The starting design is a 90-residue helical minibinder against a thiol:disulfide interchange protein DsbD N-terminal domain-containing protein from unclassified Gammaproteobacteria. However plausible, the structures and binding effects described here are computed predictions, not measurements.

Target sequence: MKIYIFLISFFSIFCYGQIFEPNADIPEAHEAFKLSASYDEQSLSIKFDLAPNTYLYFQKIIMKGSEIKNLNPIFEATIKNKDDIFFGKVQIIDSSFKISITPNLEKKIILMFQGCFQNKVCYPAQKNNILIKYREKKISSVKISKISSKI

Starting design: MDPYEKFLKVLEKFKDRFSNRNEDAYEFVEKLIDKVRKMKSSGKISPKTVFKFIYYNLQYAIDNDEFDLSEEEVEEIAQDFREVLDEIKQ

This is the structural model for those sequences.
């Protein structure tokens, strides 16, 4: 009795199961682009952790305060040129990065961004509130919360 | 029917909301319409991927307050696009 005949049939069943998972590697937007905040007394830093094979459009990263104020954004990022099938020649960020700002006592900043998974899918635009609390004119807490799209 | 024709009709309707009202918005939507036509003629990208890309561009612009739309107008626009996107999925 040859035991390997039984194993051959068993392996065929396992191989068949693997065919049904080719799309499991594309993360959802909240897994693709993870946000976190850190701060000192006067400065706020937003870190973007990018999943592998994802990128953001540099020109679509927008931060808005409640009034026209200079947030003085500083990008700690590697910016690359890409000939994108969607937008043509664009600038992207395809690795984890940080944006540092001076909120100037702003209590709410709107953060918007948009990105894609390499040549397969672009994600819906992402909109977030950055809610800043102050104690004695110094940053005391920061919270990031998602805002639903209007359409 | 050609799914691009249905989607382009909804885009043209949306563009026409800005006639004599908002020239920058009108021009923005004209550029999206031209992009749809170019992506169609290239043949390299499926209709579904083209329409999602354009729709997500509109979402971005509406969420960034680029269109000066009332809440009622936003609801009408969302309904128009939802209907065409649902039809195209079939």
């Amino acid at each position: 009795m040859k035991i390997y005949i039984f194993l051959i049939s068993f392996f065929s069943i396992f191989c068949y199961g693997q065919i049904f998972e080719p799309n499991a590697d594309i993360p959802e937007a909240h897994e693709a682009f993870k946000l976190s905040a850190s701060y000192d007394e006067q400065s706020l830093s937003i870190k973007f952790d990018l999943a592998p094979n994802t990128y953001l459009y540099f020109q679509k990263i927008i931060m808005k305060g409640s009034e026209i104020k200079n947030l003085n954004p500083i990008f700690e990022a590697t910016i690359k040129n890409k000939d994108d099938i969607f937008f043509g020649k664009v600038q992207i960020i395809d690795s984890s990065f940080k944006i540092s700002i001076t909120p100037n006592l702003e209590k709410k900043i709107i953060l918007m961004f948009q990105g894609c998974f390499q040549n397969k899918v672009c994600y819906p635009a992402q909109k977030n509130n950055i809610l800043i609390k102050y104690r004695e004119k110094k940053i005391s807490s920061v919270k990031i919360s998602k805002i639903s799209s209007k359409i | 029917m050609d799914p691009y024709e249905k989607f382009l009709k909804v885009l043209e309707k949306f563009k026409d909301r800005f006639s004599n009202r908002n020239e920058d918005a009108y021009e923005f939507v004209e550029k999206l319409i031209d992009k749809v036509r170019k992506m169609k003629s290239s043949g390299k990208i499926s209709p579904k991927t083209v329409f999602k890309f354009i729709y997500y561009n509109l979402q971005y612009a509406i969420d960034n307050d680029e269109f000066d739309l009332s809440e009622e107008e936003v609801e009408e626009i969302a309904q128009d696009f939802r209907e065409v996107l649902d039809e195209i999925k079939q």

The binder lays its third helix across the target. Toward one end it meets target Phe86 and Phe87, in the middle it crosses several strands and the Tyr123 to Ala125 loop, and at the other end it meets the C-terminal tail, Ser149 to Ile151. Binder helices 2 and 4 add flanking contacts. All mutations are in the binder, and each design is compared with the current lead, initially this starting sequence.

The mutation p.Val74Ile, in helix 4, leaves the prediction about the same. Valine rests against target Lys150, and isoleucine does likewise, its extra carbon finding no new partner. Valine is kept.

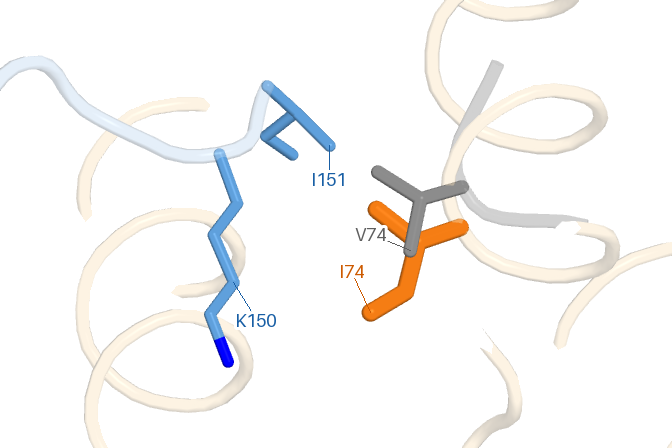
The p.Val74Ile site, with the old side chain in gray, the new one in orange, and target Lys150 and Ile151 in blue. The close-ups each come from a single predicted structure, whose polar contacts are dashed; some don't hold up in repeat predictions, and the text doesn't count them.

In helix 3, p.Tyr56Gly is expected to hurt. The tyrosine ring lies against target Cys122, Tyr123 and Pro124, whereas the glycine design cannot be placed reliably on the target. Glycine removes the packing surface and also tends to loosen helices, and either effect could contribute. The mutation is dropped.

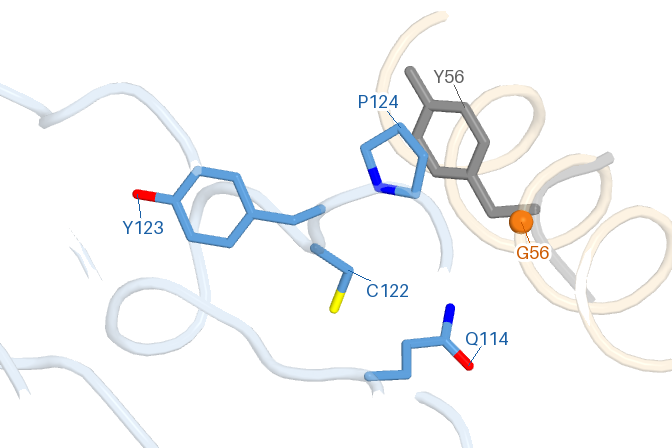
The mutation p.Tyr56Gly beside target Gln114, Cys122, Tyr123 and Pro124.

One turn along, p.Gln59Trp comes out far behind in the prediction. Glutamine fits against target Ser149 and Ile151 and hydrogen-bonds to the Ile151 backbone. With tryptophan, no dependable binding arrangement emerges. A rigid indole probably cannot reproduce that bond in the space a slender amide occupies, and glutamine stays.

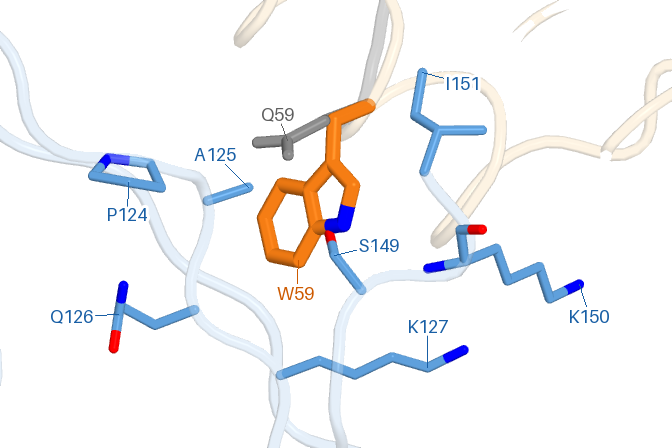
The p.Gln59Trp variant laid onto the earlier pose, with target Pro124 to Lys127 and Ser149 to Ile151.

The design with p.Asp63Thr is a predicted loss. Near the end of helix 3, the aspartate hydrogen-bonds to target Ser149 and the backbone of Lys150, while its own backbone bonds to target Lys127. The threonine design has no well-defined placement. Being uncharged and branched at the beta carbon, threonine may suit both this polar network and the helix less well, and it is not adopted.

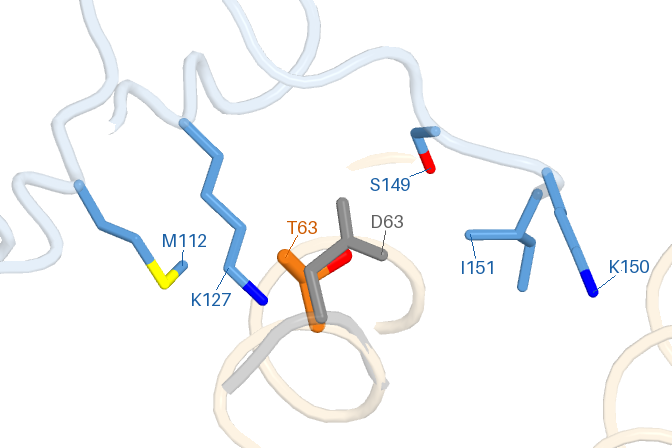
The site of p.Asp63Thr among target Met112, Lys127, Ser149, Lys150 and Ile151.

Earlier in the same helix, p.Phe53Ile comes out about level. Phenylalanine clusters with target Phe86 and Phe87, but with isoleucine the binder shifts and the new side chain meets target Ser12. Binder Asp63 also loses its backbone bond to target Lys127 and gains contact with Met112. Because the pose differs, the tie does not show that isoleucine can fill the aromatic site. Phenylalanine remains.

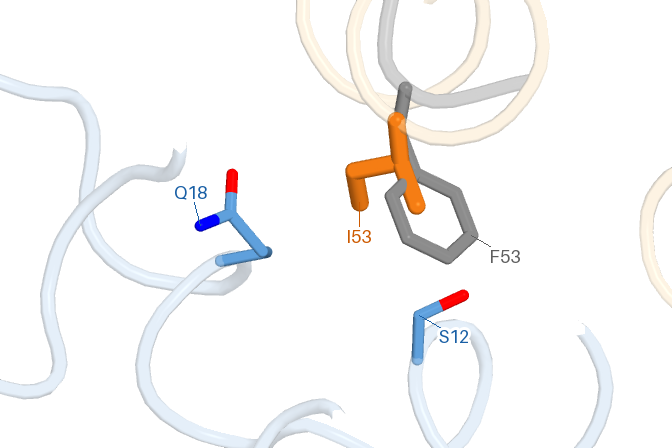
The mutation p.Phe53Ile, with the old binder laid onto the new pose near target Ser12 and Gln18.

The mutation p.Ile62Asn is expected to hurt badly. From helix 3, binder Ile62 presses against target Lys150 and Ile151, while the asparagine design finds no convincing fit. A small polar amide is probably a poor partner for the hydrocarbon parts of these tail residues. The starting design is still the current lead.

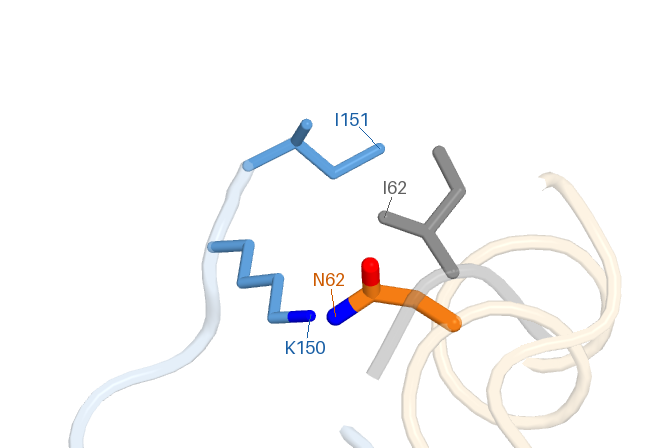
The p.Ile62Asn variant superimposed on the earlier pose, beside target Lys150 and Ile151.

Near the beginning of helix 3, p.Thr49Asn brings a large predicted gain. Threonine only grazes target Phe86, whereas asparagine hydrogen-bonds to the backbone of target Lys120 and lies against Lys120 and Val121. Binder Lys52 and Gln59 gain contacts with target Val121 and Ala125, respectively, although binder Lys35 loses its bond to the target Phe86 backbone. The amide reaches farther than the threonine hydroxyl and may help seat the helix along this strand. This design becomes the current lead.

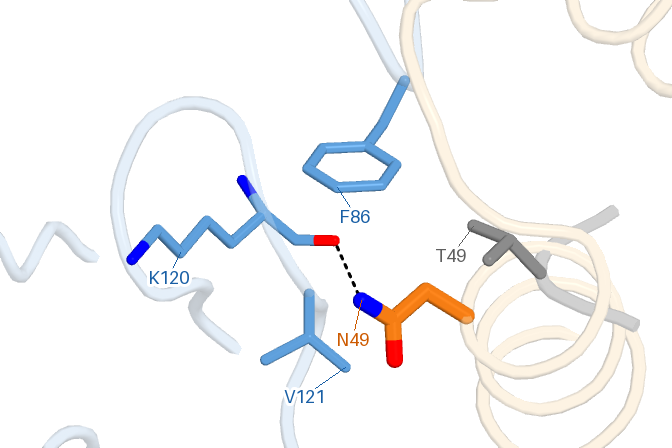
The mutation p.Thr49Asn with target Phe86, Lys120 and Val121.

In the middle of helix 3, p.Asn57His makes no appreciable difference to the prediction. Like asparagine, histidine hydrogen-bonds to target Lys60 and touches Phe87, and its ring also reaches target Tyr57. Elsewhere, binder Lys35 regains its bond and Phe53 meets target Cys122, but binder Asn49 leaves target Val121 and binder Asp63 loses its bond to target Lys127. These changes may offset one another, and histidine is not carried forward.

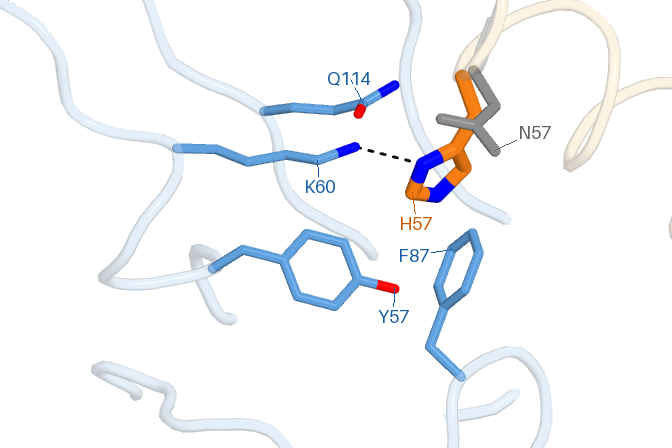
The site of p.Asn57His with target Tyr57, Lys60, Phe87 and Gln114.

The design carrying p.Ile62Met falls far behind in the prediction. Isoleucine's packing against target Lys150 and Ile151 gives way to a complex with no trustworthy geometry. Since methionine and asparagine both fare poorly, hydrophobicity alone seems insufficient, and the compact, branched shape of isoleucine may be what suits the tail. Isoleucine is retained.

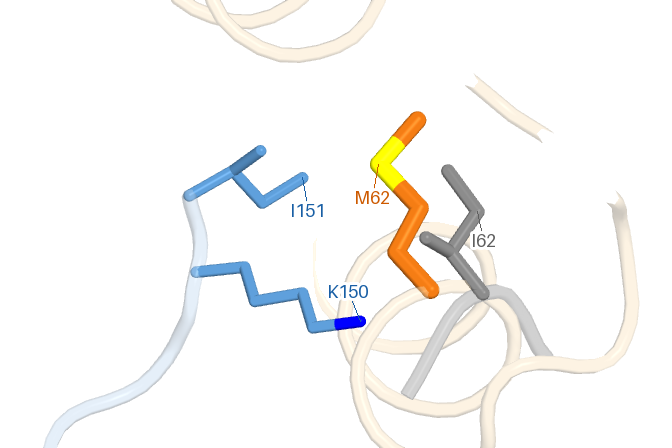
The mutation p.Ile62Met next to target Lys150 and Ile151.

In helix 2, p.Met39Leu is expected to help. Methionine touches target Phe86, while leucine touches the adjacent Ile85. Binder Lys44 also reaches target Ile85, binder Lys35 recovers its bond to the Phe86 backbone, and binder Phe53 meets target Cys122, although binder Asn57 loses its bond to target Lys60. The less flexible leucine may settle this side of the binder against the hydrophobic loop. The current lead now carries Leu39 and Asn49.

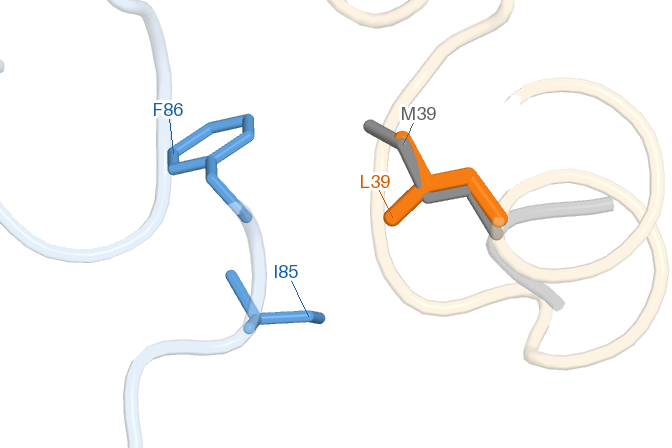
The mutation p.Met39Leu beside target Ile85 and Phe86.

Back in helix 3, p.Tyr60Met gives a large predicted loss. In the current lead, the tyrosine lies across target Lys60, Met112, Phe113, Gln114 and Ala125 and hydrogen-bonds to the Lys60 backbone. Methionine keeps most of that packing and adds target Ile62, but loses the hydrogen bond and the Gln114 contact. The backbone bond from binder Tyr56 to target Gln114 disappears too. The site appears to favor a flat ring with a polar tip over a flexible nonpolar chain, and tyrosine stays.

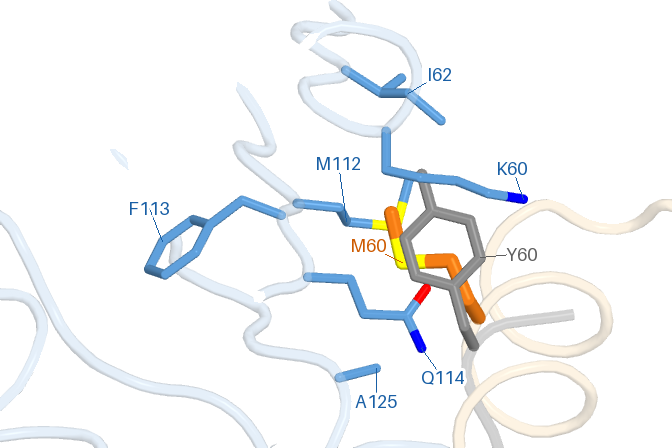
The site of p.Tyr60Met among target Lys60, Ile62, Met112, Phe113, Gln114 and Ala125.

Applied to the current lead, p.Val74Ile is again neutral in the prediction. Either side chain contacts target Lys150, suggesting that a little more bulk offers nothing here. The lead is unchanged.

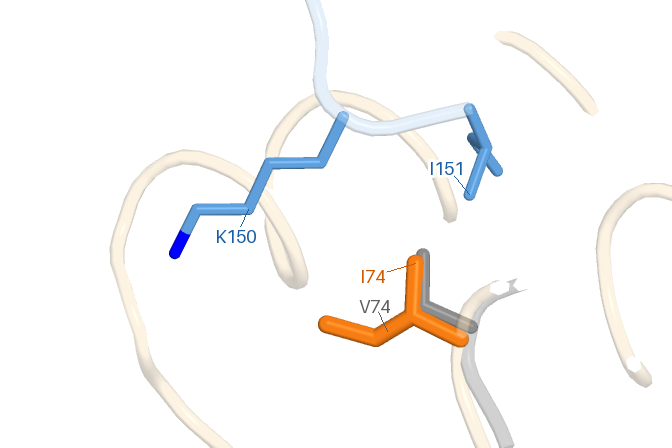
The mutation p.Val74Ile near target Lys150 and Ile151.

The design with p.Asn57Gln comes out ahead in the prediction. In the current lead, binder Asn57 touches target Phe87 but no longer bonds to Lys60. Glutamine keeps the contact and restores the hydrogen bond, plausibly because its extra methylene extends the amide's reach. Histidine, by comparison, was tried when that bond was still intact. Binder Leu39 also moves from target Ile85 to Phe86, and binder Tyr60 regains contact with target Ile62. Gln57 joins the current lead.

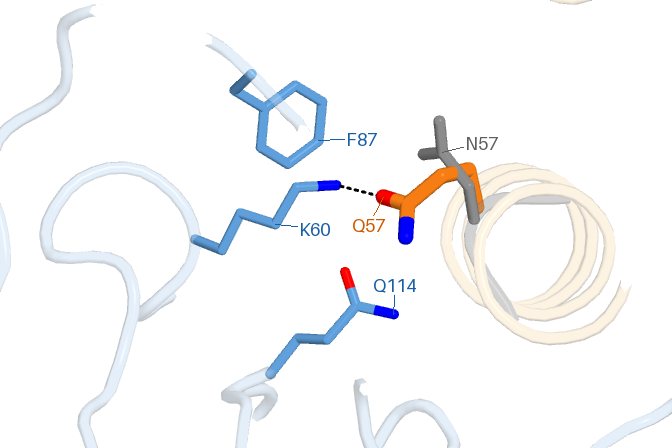
The mutation p.Asn57Gln with target Lys60, Phe87 and Gln114.

On this background, p.Tyr56Gly is expected to hurt severely. Tyrosine covers target Cys122, Tyr123 and Pro124 and bonds through its backbone to Gln114, whereas glycine merely brushes Gln114, Pro124 and Ala125. Binder Leu39 and Ile45 also lose target Phe86, and binder Gln59 loses a bond to the Ala125 backbone. New contacts with target Ile85 and Lys120 apparently cannot make up for the missing ring, so tyrosine is kept.

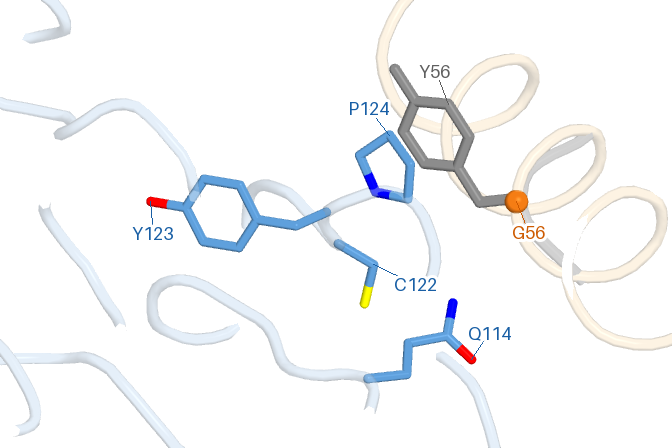
The site of p.Tyr56Gly facing target Gln114, Cys122, Tyr123 and Pro124.

In the loop before helix 3, p.Ile45Val leaves the prediction essentially unchanged. Both side chains nestle against target Ile85 and Phe86, so the carbon removed seems dispensable. The current lead keeps isoleucine.

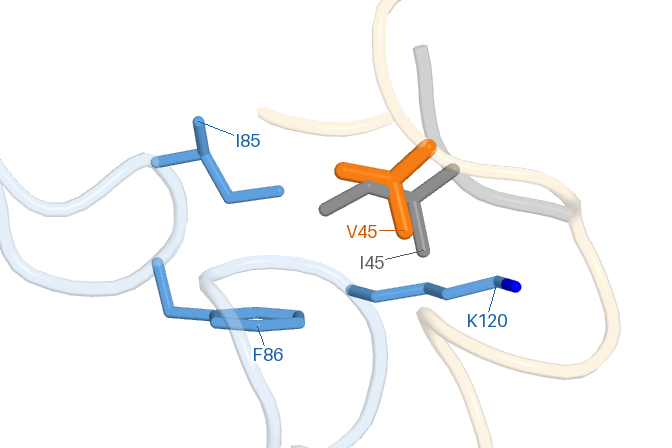
The mutation p.Ile45Val with target Ile85, Phe86 and Lys120.

The best design overall combines p.Met39Leu, p.Thr49Asn and p.Asn57Gln, and it comes out far ahead of the start, with a confidently predicted interface.

Final design: MDPYEKFLKVLEKFKDRFSNRNEDAYEFVEKLIDKVRKLKSSGKISPKNVFKFIYYQLQYAIDNDEFDLSEEEVEEIAQDFREVLDEIKQ

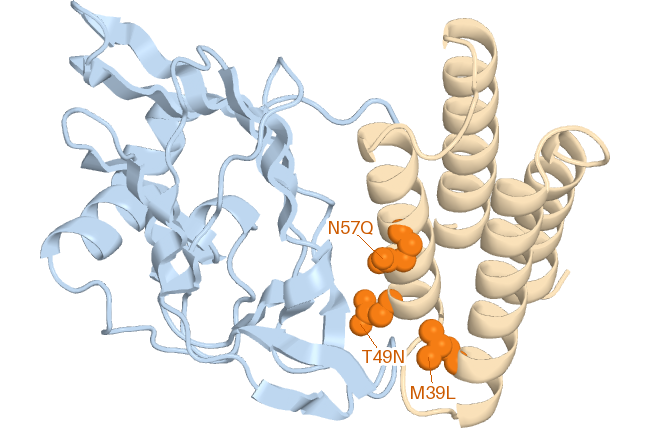
The whole final complex, with the target in pale blue, the binder in pale orange, and the side chains from p.Met39Leu, p.Thr49Asn and p.Asn57Gln as orange spheres.

Against this target, the predictions favor an interface carried by helix 3. At its center are two binder tyrosines: Tyr56 covering target Cys122 to Pro124, and Tyr60 packing across the strands while bonding to the target Lys60 backbone. At the target's tail, they favor a slim amide at binder position 59, a branched hydrophobic isoleucine at 62 and a hydrogen-bonding aspartate at 63.

The predicted gains come from modest changes around that core: leucine at 39 against the target's Ile85 and Phe86 loop, glutamine at 57 reaching target Lys60, and asparagine at 49 beside target Val121, although its initial bond to Lys120 is absent from the final model. Positions 45 and 74 accept either valine or isoleucine. The predictions argue against stripping the side chain from 56, putting a bulky ring at 59, or substituting methionine at 60, asparagine or methionine at 62, or threonine at 63.